The site on this Clan AA aspartic protease, from candidate-phyla bacteria, poses a mixed chemical problem. Much of it is loop, with greasy side chains lying among backbone groups and a few charges, so an antibody Fv has to cover the nonpolar surface without stranding the polar groups. All structures here are modelled, and every effect comes from comparing predicted interfaces rather than from measurement.

Target: MKRHTSHFDPSSGVILVEADIHGRIIAKSRLVFDTGATFCMLPWKLIDQVGIEIDQKDTIQTTTASGIETSPIVTIPRMSVLGYTVENVSCIVRDLPAMSGVDGLLGISFLKYFRVTLDFYKGHLVLAQRTTSSLDTYSFKLK

Starting Fv: VH: EVQLVESGGGLVQPGGSLRLSCAASGYTFSLHVLNWVRQAPGKGLEWMGWINKLNSKIIYADSVKGRFTFSLDTSKSTAYLQMNSLRAEDTAVYYCARFHFLGDRFYWGQGTLVTVSS VL: DIQMTQSPSSLSASVGDRVTITCKASQNIRKLLAWYQQKPGKAPKALIYSASNLDSGVPYRFSGSGSGTDFTLTISSLQPEDFATYYCQQFDDKRLTFGQGTKVEIK

Folding the sequences together gives this model.
Amino acid sequence: MKRHTSHFDPSSGVILVEADIHGRIIAKSRLVFDTGATFCMLPWKLIDQVGIEIDQKDTIQTTTASGIETSPIVTIPRMSVLGYTVENVSCIVRDLPAMSGVDGLLGISFLKYFRVTLDFYKGHLVLAQRTTSSLDTYSFKLK
Amino acid sequence: EVQLVESGGGLVQPGGSLRLSCAASGYTFSLHVLNWVRQAPGKGLEWMGWINKLNSKIIYADSVKGRFTFSLDTSKSTAYLQMNSLRAEDTAVYYCARFHFLGDRFYWGQGTLVTVSS
Amino acid sequence: DIQMTQSPSSLSASVGDRVTITCKASQNIRKLLAWYQQKPGKAPKALIYSASNLDSGVPYRFSGSGSGTDFTLTISSLQPEDFATYYCQQFDDKRLTFGQGTKVEIK
Repeated sequence: MKRHTSHFDPSSGVILVEADIHGRIIAKSRLVFDTGATFCMLPWKLIDQVGIEIDQKDTIQTTTASGIETSPIVTIPRMSVLGYTVENVSCIVRDLPAMSGVDGLLGISFLKYFRVTLDFYKGHLVLAQRTTSSLDTYSFKLK
Repeated sequence: EVQLVESGGGLVQPGGSLRLSCAASGYTFSLHVLNWVRQAPGKGLEWMGWINKLNSKIIYADSVKGRFTFSLDTSKSTAYLQMNSLRAEDTAVYYCARFHFLGDRFYWGQGTLVTVSS
Repeated sequence: DIQMTQSPSSLSASVGDRVTITCKASQNIRKLLAWYQQKPGKAPKALIYSASNLDSGVPYRFSGSGSGTDFTLTISSLQPEDFATYYCQQFDDKRLTFGQGTKVEIK
């Protein structure tokens, strides 16, 4: 896995990332990188395809232009992006039309575990995992 | 406010060619799937296909595949419809319609009339 | 392709009448259906999205319902400006289709 970097066209207006969704099988998905999305978003068809079981009682309110709507929310056991895997990722389940050309959104429920760097001059999206403080690491090694 | 303005319609002879433009104002095409729809006089709406920048795909309806070509110039916020080998049955008002890639309906231009006759 | 069948093809009604138009899909399209209004000489205008949600600025006398294969557009009290042709459209499949249209005329 190369350096946890994805390249994107800085002029495109969107940043697309491939994600692996792990259930009974692994499915690949094309997600829009979206720091404005509190939760990732995935379609029902993909959830069913990977065999992830859903607690039907889990819902969350979302705000649309027409008002407040209740949306299903699920926990994805494992989700992998750019060589990193996050367990128990909260995702809203919503169907998208086929012509959209994407499967969903990569939101804060995944991204919050990383230092996220965007470089619009080079077209780079970089994920870096949090590490212990350099002082903590440094103190440990000096002993 | 996004507006779509079609242009380039007119009278053309059978077998001829014509290029329509669809200019967007106040918005870029990068977040939209651009559709073309036509309506023959007194008839219903006929979907002709779409072009999607996000996945670099173009889908044509069977009725126009091979004769018509869609393209985008995102730097000019303009979509193009190149029509070749025109026939009398291609006489229609031609609309462009935008669909936000996470959207759920069309927003339409005002249309441009193409008349194919000798 | 997914066929969209509207009923009726046309109807005559008076101002104040309740009008119901149906749209049936040849397969399950979930709620991925829109309704459009088209007045003579004008472009279509969105009324309802996702089967039941009113588009911005659309009067509350318009409503939509349904999911799966059977969908309904209702005008609760017809107004003079509502005489138009109405189209349903599915956007579930990559190949989009419209219903054939329902013309609402003055009686």

Numbering is sequential along each chain, not an antibody scheme. Binder residues are marked heavy or light, and all others belong to the target.

## Step 1: heavy F101I

Heavy Phe101, in CDR-H3, rests against target Val14, Val32 and Val102, and its backbone hydrogen-bonds to Ser100. What happens to predicted binding with F101I is that it goes up, making this the running best.

Isoleucine keeps the hydrogen bond but gives up the ring's packing, while heavy Leu54 gains contact with Leu16. A smaller nonpolar side chain may let the neighbouring loops settle better.

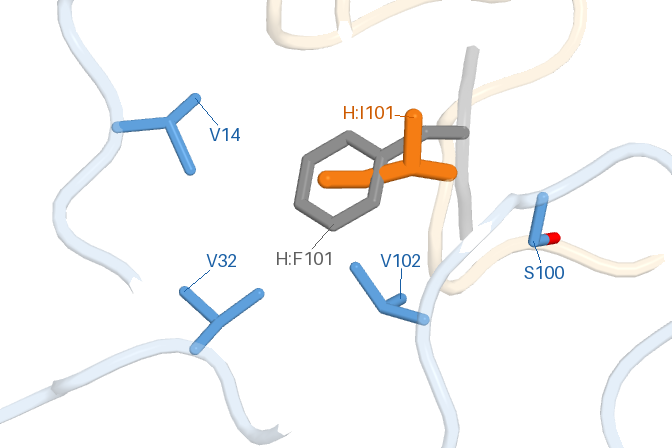
Heavy F101I beside target Val14, Val32, Ser100 and Val102, with the old side chain gray, the new one orange and target residues blue. Dashes in these pictures mark polar contacts in a single prediction; some don't hold up in repeat predictions, and the text doesn't count them.

## Step 2: light K31R

Light Lys31, in CDR-L1, has no lasting contact with the target. For the binder carrying K31R, the modelled association is on par with the running best, so lysine stays. Arginine finds no partner either, which probably explains the tie.

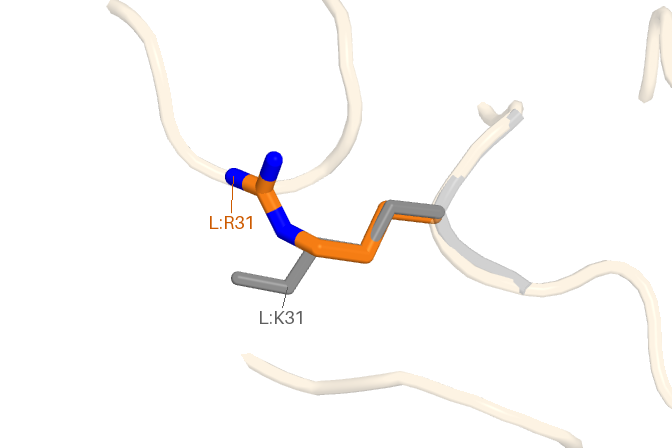
Light K31R, with no target residue near enough to draw.

## Step 3: light K94F

Light Lys94, in CDR-L3, only grazes target Ala98. Carrying K94F, the binder forms a predicted interaction that matches that of the running best, and the mutation is dropped. The ring does settle against Ala98, but covering so small a side chain may be worth little.

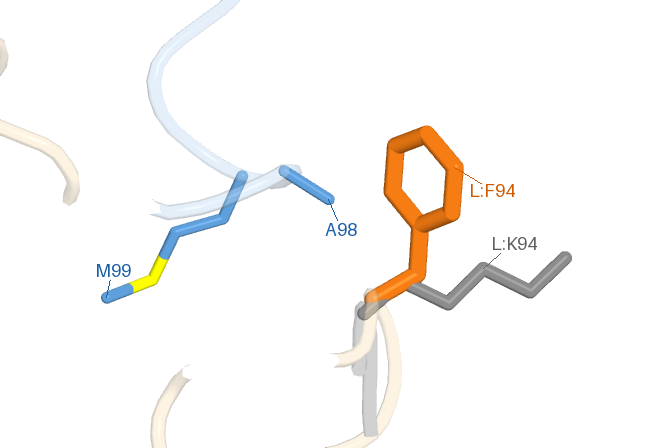
Light K94F with target Ala98 and Met99.

## Step 4: heavy R105Q

Heavy Arg105, in CDR-H3, hydrogen-bonds to target Ser66. In the R105Q variant, computed recognition equals that of the running best, which keeps arginine. Glutamine also bonds to Ser66, suggesting that this contact needs no positive charge.

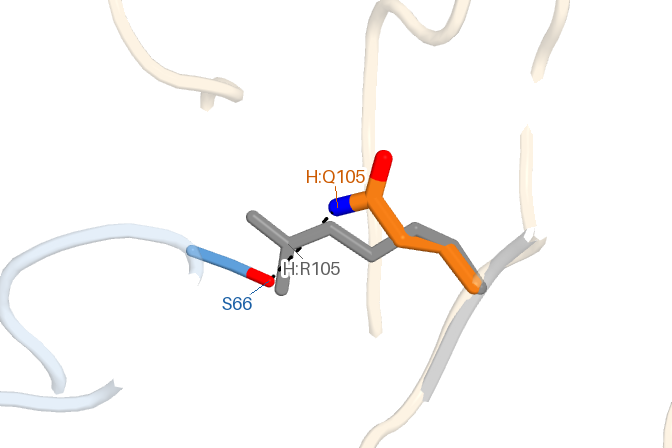
Heavy R105Q with target Ser66.

## Step 5: heavy L54F

Heavy Leu54, in CDR-H2, lies against target Val14 and Leu16. Binding-wise, the L54F variant is predicted to be impaired, so leucine stays.

Phenylalanine keeps both partners and adds Val102, so the contacts don't explain the loss. A rigid ring may simply fit this aliphatic patch less comfortably.

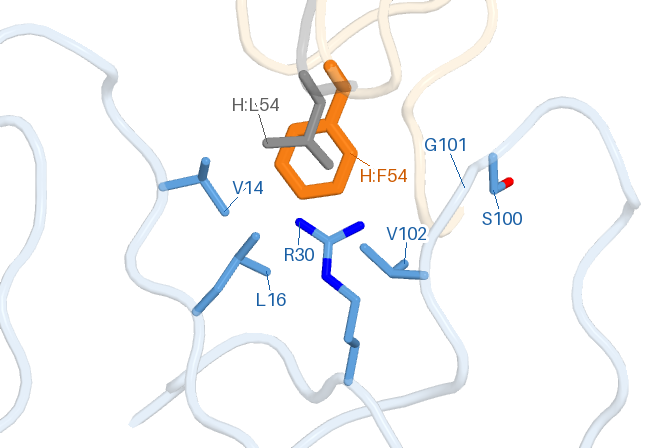
Heavy L54F among target Val14, Leu16, Arg30, Ser100, Gly101 and Val102.

## Step 6: light L96F

Light Leu96, in CDR-L3, is one of several side chains surrounding target Met99. With L96F, predicted binding goes down, and the mutation is discarded.

The ring still touches Met99, but heavy Asn52 loses its hydrogen bond to the Ser100 backbone. The extra bulk plausibly nudges this target loop out of position.

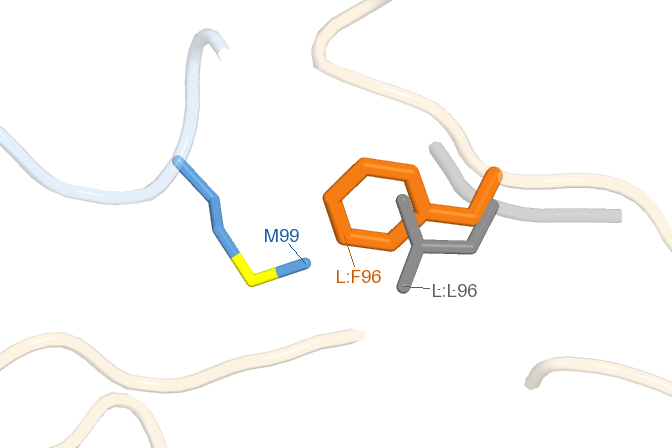
Light L96F with target Met99.

## Step 7: light F91V

Light Phe91, in CDR-L3, sits against target Pro97. With F91V, the expected association is level with the running best, so phenylalanine remains. Valine only brushes Pro97 and Ala98, which suggests that the ring's packing is dispensable.

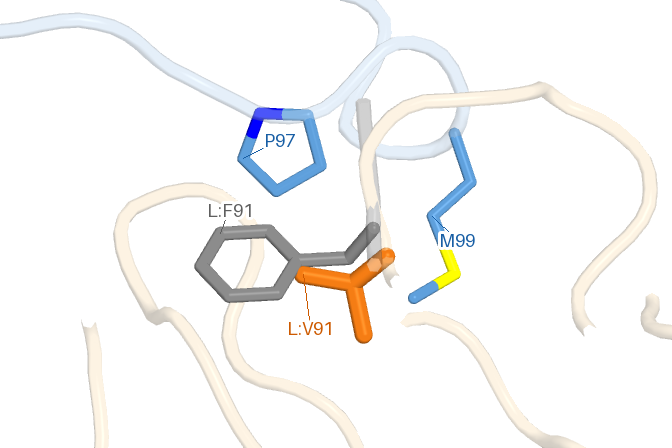
Light F91V with target Pro97 and Met99.

## Step 8: heavy W50Y

Heavy Trp50, in CDR-H2, also presses on target Met99. Carrying W50Y, the binder is modelled to hold the target about as well as the running best does, and tryptophan is retained. Tyrosine preserves the Met99 contact, so the smaller aromatic apparently suffices.

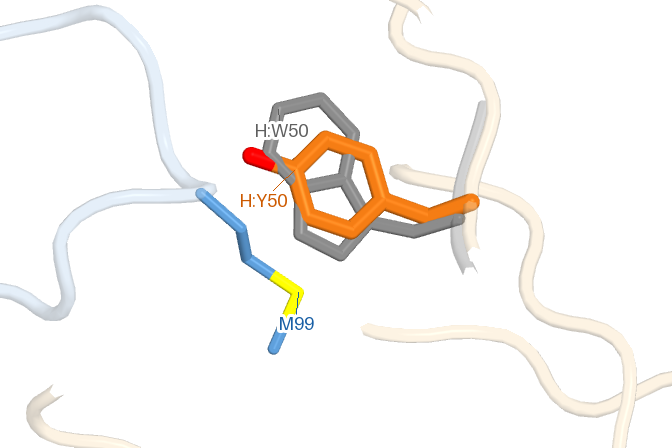
Heavy W50Y with target Met99.

## Step 9: heavy I101D

Heavy Ile101, carried forward from step 1, bonds through its backbone to target Ser100. In the I101D variant, predicted recognition is far poorer than in the running best, so isoleucine stays.

Aspartate loses that bond and merely skims Ala65. Heavy Leu31 trades Val14 for Ser100, heavy Leu54 leaves Leu16, and heavy Leu102 picks up Met41. Burying a carboxylate near valines is costly, and the interface probably rearranges to avoid it.

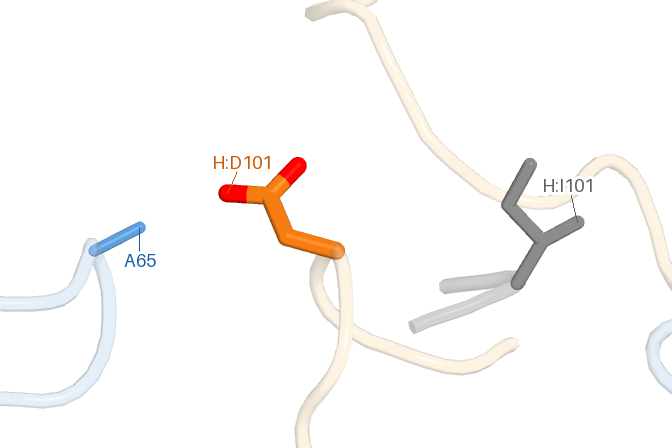
Heavy I101D near target Ala65, with the old binder laid onto the new pose.

## Step 10: light D55H

Light Asp55, in CDR-L2, makes only glancing contact with target Ser66. Binding-wise, the D55H variant is computed to be improved, and it becomes the running best.

Histidine has no steady partner, so the effect looks indirect. Heavy Leu102 exchanges Leu96 for Val32, heavy Phe106 reaches Met99, and light Arg30 hydrogen-bonds to the backbone of target Leu96, while heavy Asp104 loses a salt bridge to Arg94. Replacing the acid may let CDR-H3 reseat itself.

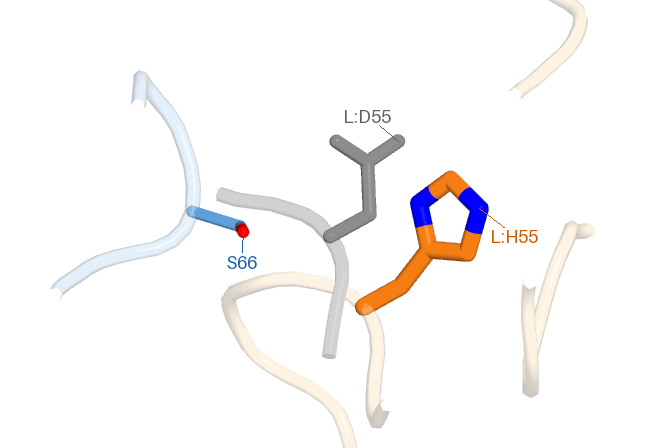
Light D55H with target Ser66.

## Step 11: heavy L54F alongside light His55

Heavy Leu54 still contacts target Val14 and Leu16. What happens with L54F in this background is that predicted binding goes down, so leucine is kept.

The ring now packs against Val14 alone. The heavy Asp104 salt bridge returns, but heavy Ser30 loses its bond to the Ser12 backbone, heavy Leu102 leaves Val32, and heavy Phe106 leaves Met99. Losses in both backgrounds suggest that the ring's shape is the problem.

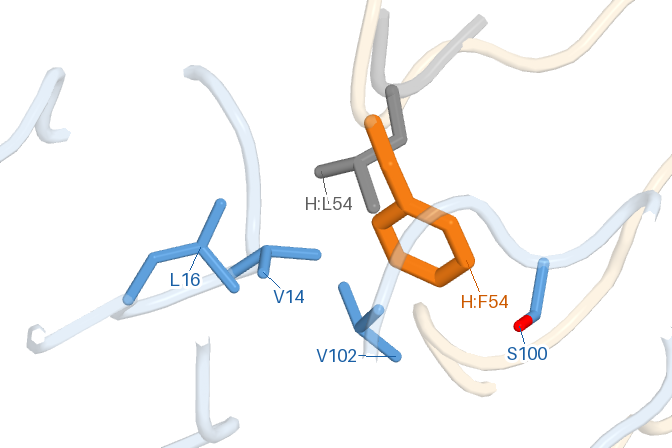
Heavy L54F with target Val14, Leu16, Ser100 and Val102.

## Step 12: heavy D104G

Heavy Asp104, in CDR-H3, sits near the like charge of target Glu69. For the binder carrying D104G, modelled association is disfavored relative to the running best, and aspartate stays.

Glycine makes no stable contact. Light Phe91 gains Met99, but heavy Ile101 loses its backbone bond to Ser100. Loosening the loop may cost more than relieving the repulsion returns.

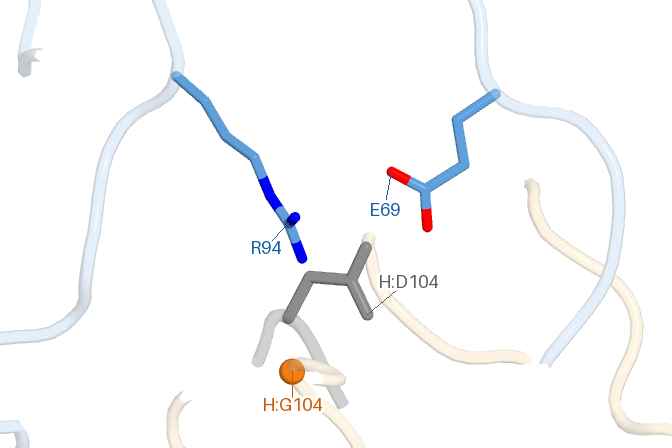
Heavy D104G with target Glu69 and Arg94.

## Step 13: heavy G103N

Heavy Gly103, in CDR-H3, bonds through its backbone to target Arg94. Carrying G103N, the binder forms a weaker predicted interaction than the running best, so glycine remains.

Asparagine holds on to nothing, and the backbone bonds from heavy Ile101 to Ser100 and heavy Leu102 to Arg94 vanish too. Heavy Leu102 also leaves Val32, though heavy Asn55 gains Gly101. The loop likely needs a conformation that glycine adopts more easily.

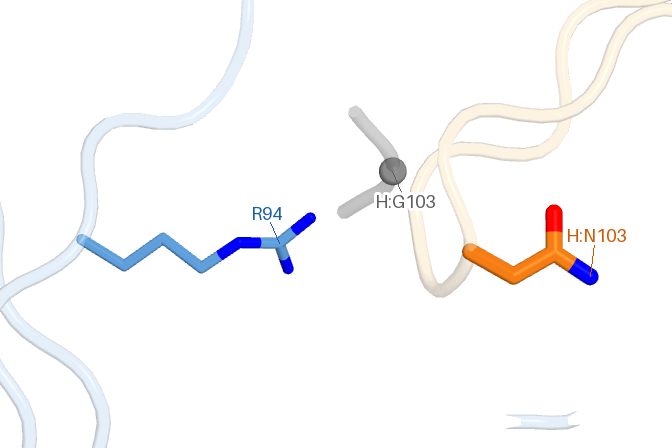
Heavy G103N with target Arg94.

## Step 14: heavy N52T

Heavy Asn52, in CDR-H2, hydrogen-bonds to the backbone of target Met99 and Ser100. In the N52T variant, computed recognition is poorer than in the running best, and the mutation is dropped.

Threonine makes neither bond, probably because its hydroxyl lacks the amide's reach. Heavy Leu54 trades Val14 for Gly101, and a restored salt bridge from heavy Asp104 to Arg94 apparently fails to compensate.

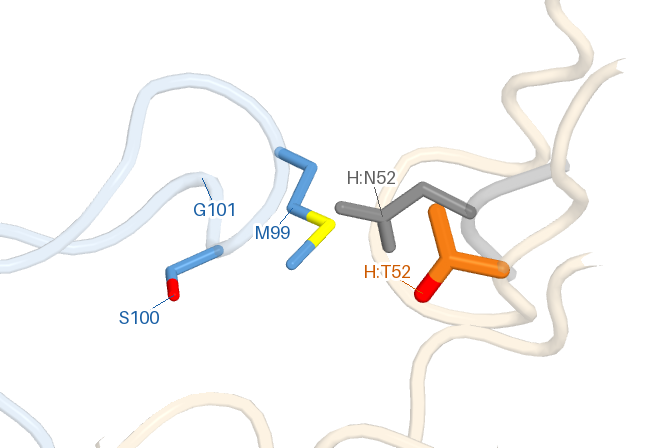
Heavy N52T with target Met99, Ser100 and Gly101.

## What the predictions favor

The overall best design carries heavy F101I and light D55H. It is predicted to bind better than the start, with moderate confidence in its modelled interface.

Final Fv: VH: EVQLVESGGGLVQPGGSLRLSCAASGYTFSLHVLNWVRQAPGKGLEWMGWINKLNSKIIYADSVKGRFTFSLDTSKSTAYLQMNSLRAEDTAVYYCARFHILGDRFYWGQGTLVTVSS VL: DIQMTQSPSSLSASVGDRVTITCKASQNIRKLLAWYQQKPGKAPKALIYSASNLHSGVPYRFSGSGSGTDFTLTISSLQPEDFATYYCQQFDDKRLTFGQGTKVEIK

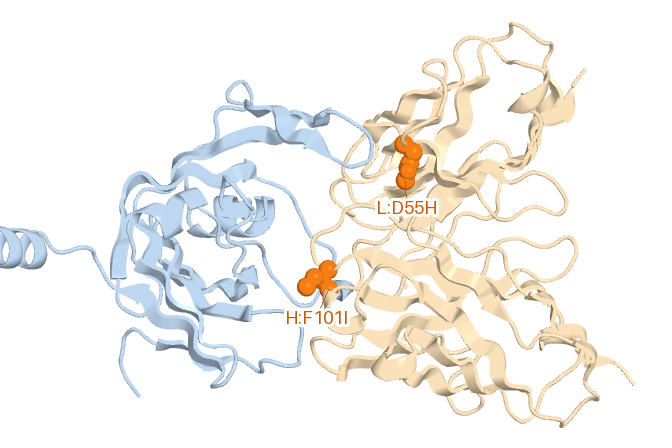
The final complex, with the target pale blue, the binder pale orange and the mutated side chains as orange spheres.

The predictions favor a nonpolar cradle for target Pro97 and Met99, built from heavy Val33, Trp50, Phe99 and Phe106 and light Leu32, Phe91 and Leu96. Smaller residues are tolerated at heavy 50 and light 91, without gain. Around target Val14 and Leu16, they prefer aliphatic side chains to rings: leucine at heavy 54 and isoleucine at heavy 101.

On the polar side, they favor asparagine at heavy 52 to meet the target backbone, and glycine at heavy 103 with aspartate at heavy 104, apparently to preserve the backbone bonds of CDR-H3. Histidine is preferred to aspartate at light 55 despite having no steady contact. The changes to avoid are phenylalanine at heavy 54 or light 96, mutations that disturb the bonds to target Ser100 and, above all, aspartate at heavy 101.